Redesigning a minibinder against the chemotaxis protein CheY

Our target, the bacterial chemotaxis protein CheY: MYKTNVDFSGLRILVVENHELMRRLLGEMLRGFGVRHVRYAHDVPGAIEHIYGARFDVVILDFFLGELDGADFAKHIRFDEDCCNRMVPILLITGMPDHHKVMRVLDAGINAMLAKPIAAKDLYHRIHALIAKPQPFIITNDYVGPQRSRKKPAISKRRPRPALLAASARRRARREMPNPAHEDGILI

The starting design, a 65-residue minibinder: DWKDKLEKQKNQSEEDKKRFDKLLKKSSFTFFYDDDDDHWLLKDSSDEILFYIDDDGNLYLPKKE

Predicted starting complex, target first:
Amino acid sequence: MYKTNVDFSGLRILVVENHELMRRLLGEMLRGFGVRHVRYAHDVPGAIEHIYGARFDVVILDFFLGELDGADFAKHIRFDEDCCNRMVPILLITGMPDHHKVMRVLDAGINAMLAKPIAAKDLYHRIHALIAKPQPFIITNDYVGPQRSRKKPAISKRRPRPALLAASARRRARREMPNPAHEDGILI
Amino acid sequence: DWKDKLEKQKNQSEEDKKRFDKLLKKSSFTFFYDDDDDHWLLKDSSDEILFYIDDDGNLYLPKKE
């Protein structure tokens, strides 16, 4: 039983996992946390159908999904400026972690990784952190995803365009947003 | 002072990658960016920090004995 101030019953979670037993296990853990709204996909095409069909608060993603891996899926979401889930927190799960997979996770804009076997407490803490402490979102030519470093680019000649931000990023931006238009010249 | 137990890997050679892979296979872990410490961290089930990756992408592994 987890003590928390965060109510998970309203969270919308997509689970992308090709093994039926693992999908069921994850579903049981999420239900134990109080999550009521879970969708499932067993491969990348199925996950894409869900991502364009509904909004999600978290994606739980296995690394190995057949011909395409979880990093390929994450990059697809991140680099599609028309995706309403572009900024969704992504938690990757893998049974065979190695240096290559860690580097792919970092480059794909994935927010966190868990190694199998998965302890319920670790899954809970990672989901809680993703929704309670959202990271700023960065869009560049080579990387789209949560901010990886407090080192900002040298005085940037580019700014994130407001039209590219998802609703959750606008919530963070509103908290830190400068005064309208006249402060930095952004059109209202 | 957990950073004192770790040292920067200079060139990320194949030997360093193999050491990293061995650490990843030992037990269950979580790997995430921690805003409080400004680094990508790997913690095992005992909350022990086994390695980190800094803002420049440099890998830090346990010191060799």

At the centre of the site lay a target strand, which the binder joined edge to edge through backbone hydrogen bonds from its F29 and F31 to the target's A115 and M113. On one side, the binder's helix rested against target P97, D98, H99 and V102. Elsewhere, binder D38 and D56 formed salt bridges with a basic target loop containing R148, R150 and K151.

Every structure here, and every gain, loss or tie, was computed rather than measured. Each trial added mutations to the template, meaning the best design up to that point, and was compared with it. Mutations always refer to the binder.

Trial 1. With Q12K and F31L, the binder was predicted to bind worse. Q12, in a loop, had only grazed target H99, while F31, on the pairing strand, had lain against target V102, L106 and M113. Leucine offers that greasy patch less surface, and lysine adds a positive charge, but the variant could not be placed reliably and neither mutation could be singled out. The template stayed.

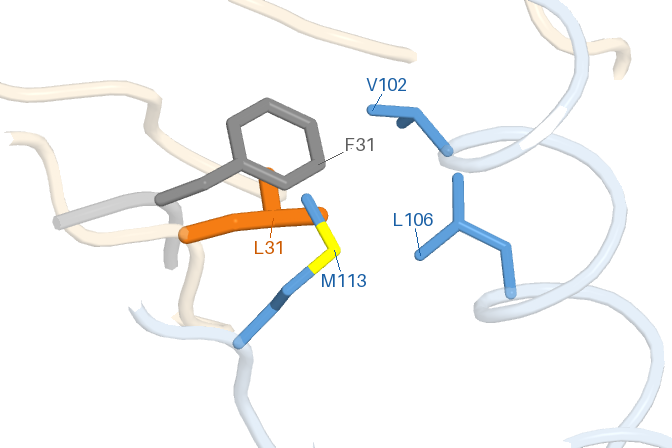
F31L beside target V102, L106 and M113, with the old side chain in gray, the new one in orange and the target's residues in blue. These views use one predicted model apiece and draw its polar contacts as dashes; the text follows the consensus of the predictions, so the two can differ.

Trial 2. Q12A, F20Y and D36Y together reduced predicted binding, and were dropped. Loop residues Q12 and D36 had been at the fringe, near target H99 and K133 respectively, whereas F20 had pressed from the helix onto target H99 and V102. Tyrosine's hydroxyl may be awkward beside a valine, though with three mutations and no dependable model of the complex, that remained a guess.

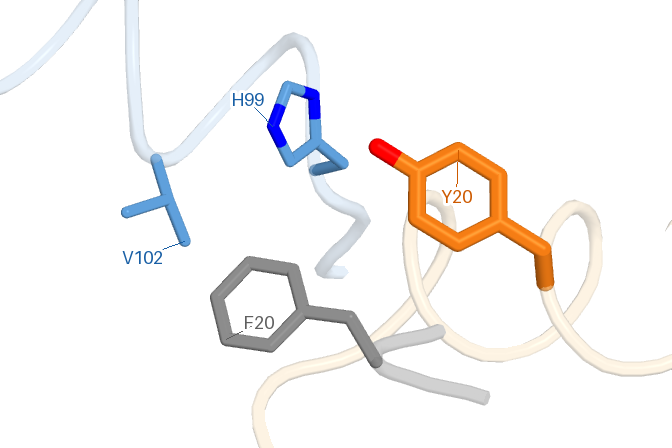
F20Y near target H99 and V102, with the variant laid onto the template's pose.

Trial 3. F31L, D55E and L59W improved the modelled interface. L31 kept the backbone bond and side-chain contact with target M113, but gave up V102 and L106. In a binder loop, D55 had rested on target S149 and K151; the longer E55 made a salt bridge with K151, and its backbone bonded to S149. On a strand, W59 reached target M103, where leucine had made no steady contact. These additions plausibly outweighed the lost packing, and they showed that leucine at 31 could be accommodated in this company. All three mutations entered the template.

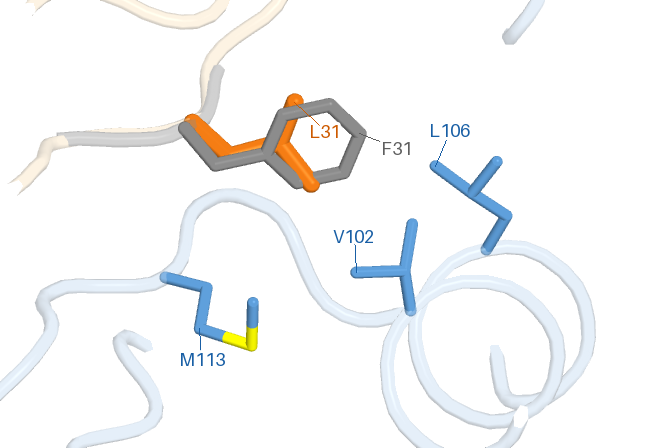
F31L with target V102, L106 and M113.

Trial 4. The pair F29Y and L31W brought a large predicted loss. Both positions held the strand pairing, with F29 also nestled against target P97, M113 and A115, and L31 against M113. An added hydroxyl and a much bulkier ring may have crowded this nonpolar seam, but no trustworthy binding arrangement emerged to show it. Neither was kept.

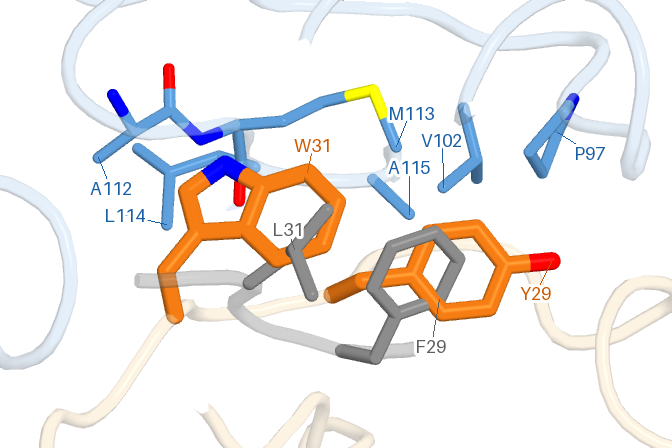
F29Y and L31W, laid onto the template's pose, near target P97, V102 and the strand from A112 to A115.

Trial 5. Carrying T30S and D56I, the design was expected to be a much weaker binder, so the template stood. T30, on the pairing strand, had touched target L114 and R126, and loop residue D56 had formed a salt bridge with target K151. Serine lacks threonine's methyl group and favours strands less, while isoleucine cannot pair with a charge. Either could have mattered; the variant's position on the target was too uncertain to tell.

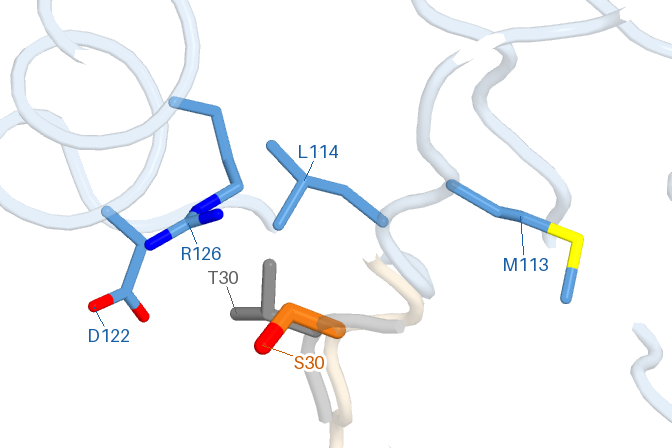
T30S among target M113, L114, D122 and R126.

Trial 6. L31M and W59L made the modelled interface deteriorate sharply. L31 had sat against target M113, and W59 against target M103. Methionine is more flexible than leucine, and going back to leucine at 59 removed a broad ring, so looser packing was a reasonable suspicion. The model offered no reliable new contacts, and both mutations were discarded.

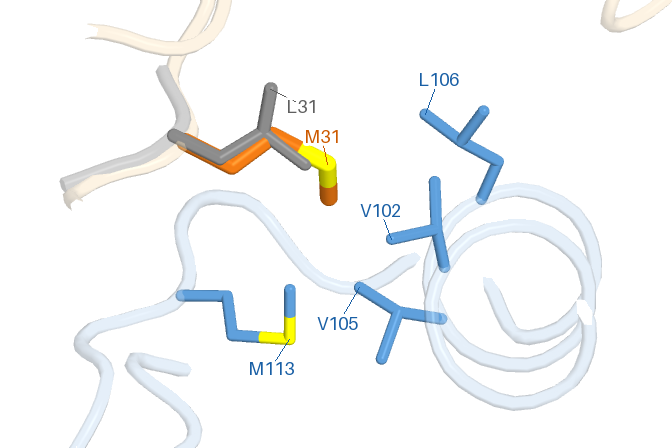
L31M facing target V102, V105, L106 and M113.

Trial 7. The single mutation D37E was predicted to bind better, and it joined the template. This loop position had no steady contact with the target either as aspartate or as glutamate, and its charge was the same. Elsewhere, an unfavourable approach between binder D21 and target D98, both acidic, disappeared. That may have helped, but the contacts at 37 did not explain the gain.

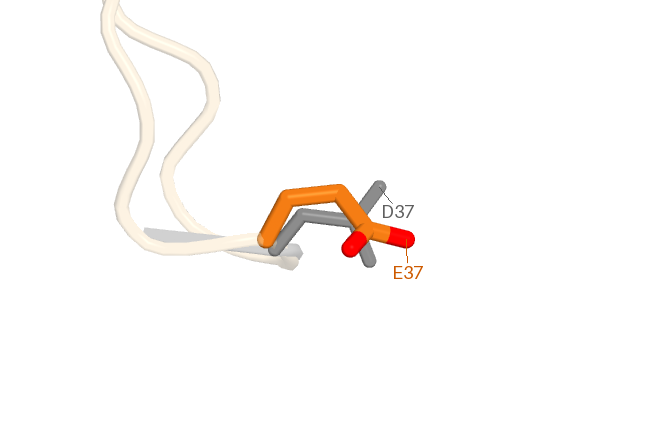
D37E, with no target residue close enough to be drawn.

Trial 8. After Y33K and E55F, predicted binding was greatly reduced. Y33, on the pairing strand, had lain against target Q135 and R148, and E55 had held target S149 and K151. The mutations put a positive charge beside an arginine and took a negative one away from a lysine. Both seemed ill suited to the basic loop, although the complex could not be modelled with any certainty. The template was retained.

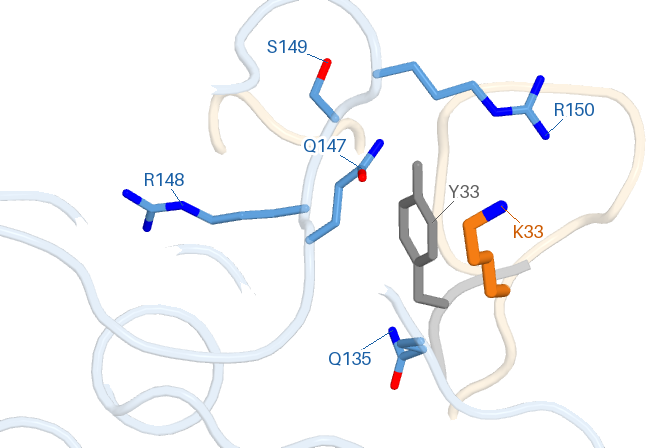
Y33K, laid onto the template's pose, near target Q135 and the stretch from Q147 to R150.

Trial 9. With S28N and F29L came a large predicted loss, and neither was carried forward. Loop position 28 skimmed target A115 and P117 both before and after. L29 kept the backbone bond to A115 but lost the ring's packing against target P97, M113 and A115, and the salt bridge from binder E55 to target K151 also went. The missing ring was the likelier cause, suggesting that strand pairing needed side-chain support.

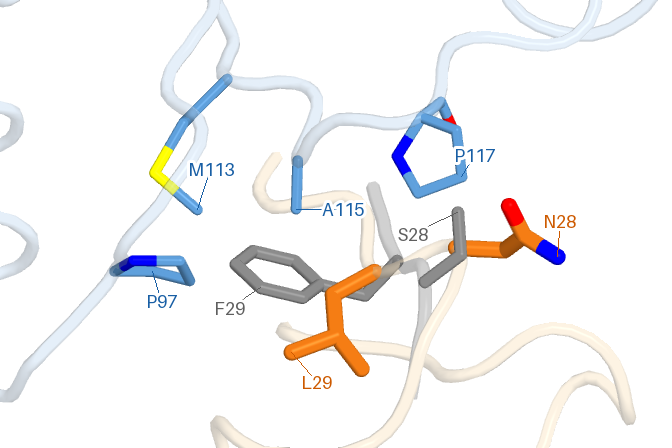
F29L and S28N beside target P97, M113, A115 and P117.

Trial 10. D38G and S45T gave a design expected to be a stronger binder. Strand residue D38 had leaned on target R150 and bonded to its backbone, whereas glycine hardly reached it. In a loop, T45 made a backbone hydrogen bond to target K121, which serine had only brushed. Binder E55 meanwhile settled against R150 and lost its salt bridge with K151. The new bond or the rearrangement may have paid for these losses, and both mutations passed into the template.

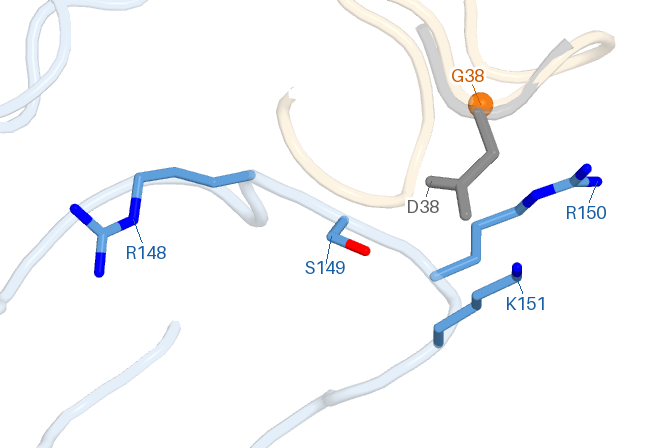
D38G next to target R148, S149, R150 and K151.

Trial 11. Predicted binding was improved by S27N and G57D, and both were adopted. Neither position had made steady contact before. Now loop residue N27 just reached target A115, and strand residue D57 just reached target K152, while binder W59 came away from target M103. Extra negative charge near the basic loop could have been useful, but such faint contacts explained little.

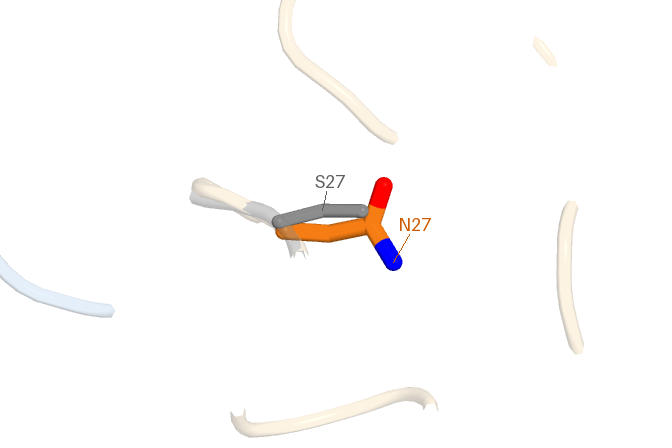
S27N, with no target residue near enough to be shown.

Trial 12. L23I, K25A and S28A left predicted binding essentially unchanged. On the helix, position 23 stayed clear of the target, and A25 lost only the lysine's glancing contact with target P97. In the loop, S28 had by now formed a hydrogen bond to the backbone of target P117, and alanine traded this for nonpolar contact with the same proline. These positions appeared tolerant of such modest changes, and the template remained as it was.

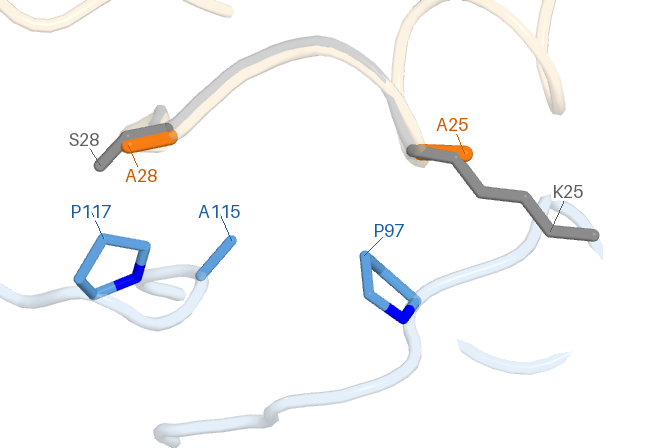
S28A and K25A near target P97, A115 and P117.

Trial 13. With F32P and D56E, the modelled interface deteriorated badly. F32 had rested on target R126, which proline scarcely touched, and E56 failed to keep the salt bridge to target K151. Binder F29 also lost its backbone bond to target A115, and L31 lost a contact it had acquired with target V102. Proline has no backbone NH and fits strands poorly, so it probably disturbed the pairing. New contacts from binder I53 and D54 did not compensate, and the variant was set aside.

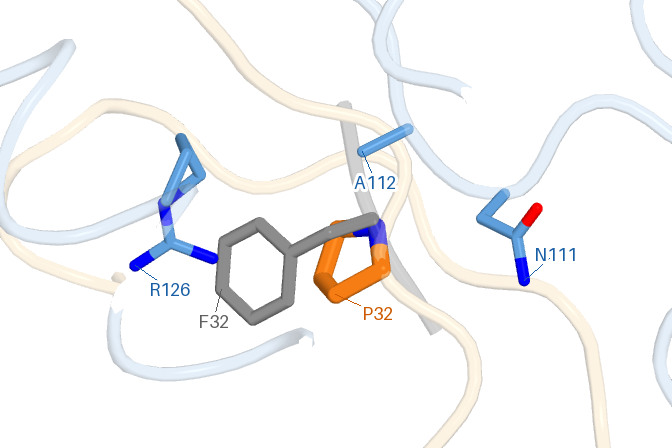
F32P with target N111, A112 and R126.

Trial 14. The combination F20H, I53A and D56S was predicted to bind far worse, and was not kept. F20 had covered target H99 and V102, strand residue I53 had grazed target L106, and D56 had paired with target K151. A more polar ring, a smaller strand residue and a lost charge could each have contributed. With the binder's placement unresolved, their effects could not be separated.

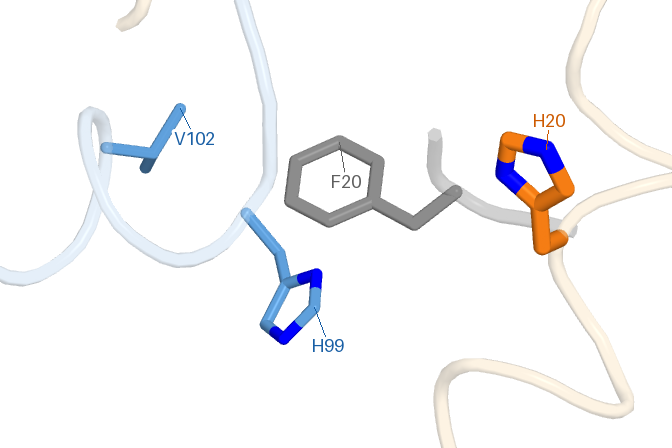
F20H against target H99 and V102, with the variant laid onto the template's pose.

Trial 15. E55R alone caused a large predicted loss, leaving the template in place. E55 had hydrogen-bonded with target S149 and the backbone of R150, and had lain against R150 and K151. Arginine still touched R150, but lost those bonds and set positive charge against positive charge. The neighbouring salt bridge from binder D56 to target K151 vanished too. Repulsion from the basic loop was the natural reading.

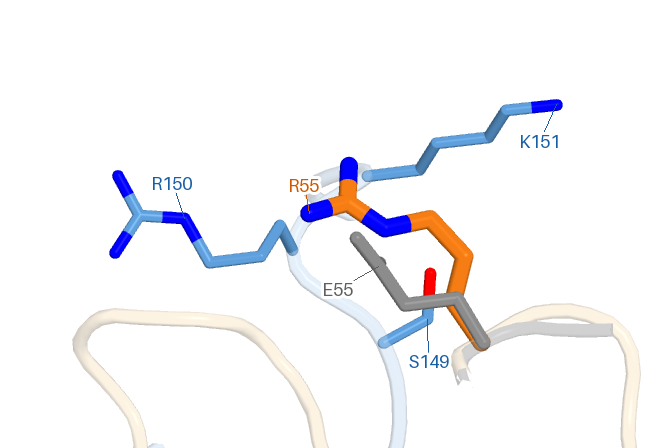
E55R beside target S149, R150 and K151.

The best design overall came from trial 11 and carried S27N, F31L, D37E, D38G, S45T, D55E, G57D and L59W. It was predicted to bind far better than the starting design, with a confidently modelled interface in which binder W59 now rested on target H99.

Its sequence: DWKDKLEKQKNQSEEDKKRFDKLLKKNSFTLFYDDDEGHWLLKDTSDEILFYIDEDDNWYLPKKE

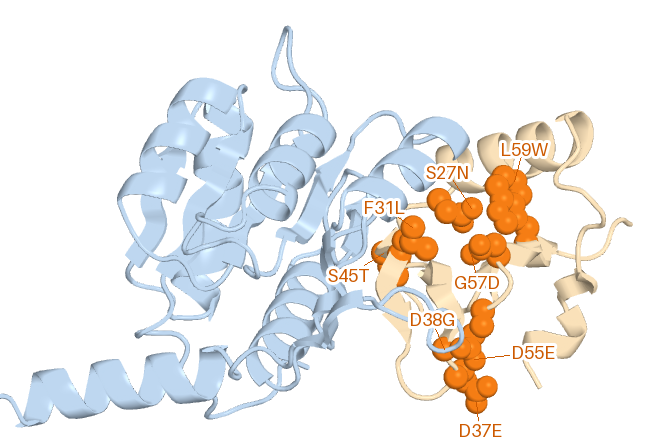
The whole final complex, with the target in pale blue, the binder in pale orange and the side chains that differ from the start as orange spheres.

So what does this target want? The predictions favour a binder strand paired with target M113 and A115, with phenylalanine at binder position 29, threonine at 30, leucine or phenylalanine at 31, and aromatic rings at 32 and 33 against target R126 and R148. They favour a helix that lays nonpolar F20 and L24 over the target patch from P97 to V102, with D21 bonding to target H99. In the best model, binder W40 also packed against target L106, N111 and R148, though it was never varied. Facing the basic loop, the predictions favour acidic side chains, glutamate at 55 and aspartate at 56.

They argue most directly against positive charge at binder position 55. Proline in the pairing strand, a smaller residue at 29, tryptophan at 31, more polar rings at 20 or 29, and any replacement of D56 also accompanied predicted losses, but always alongside other mutations, so those warnings are less certain.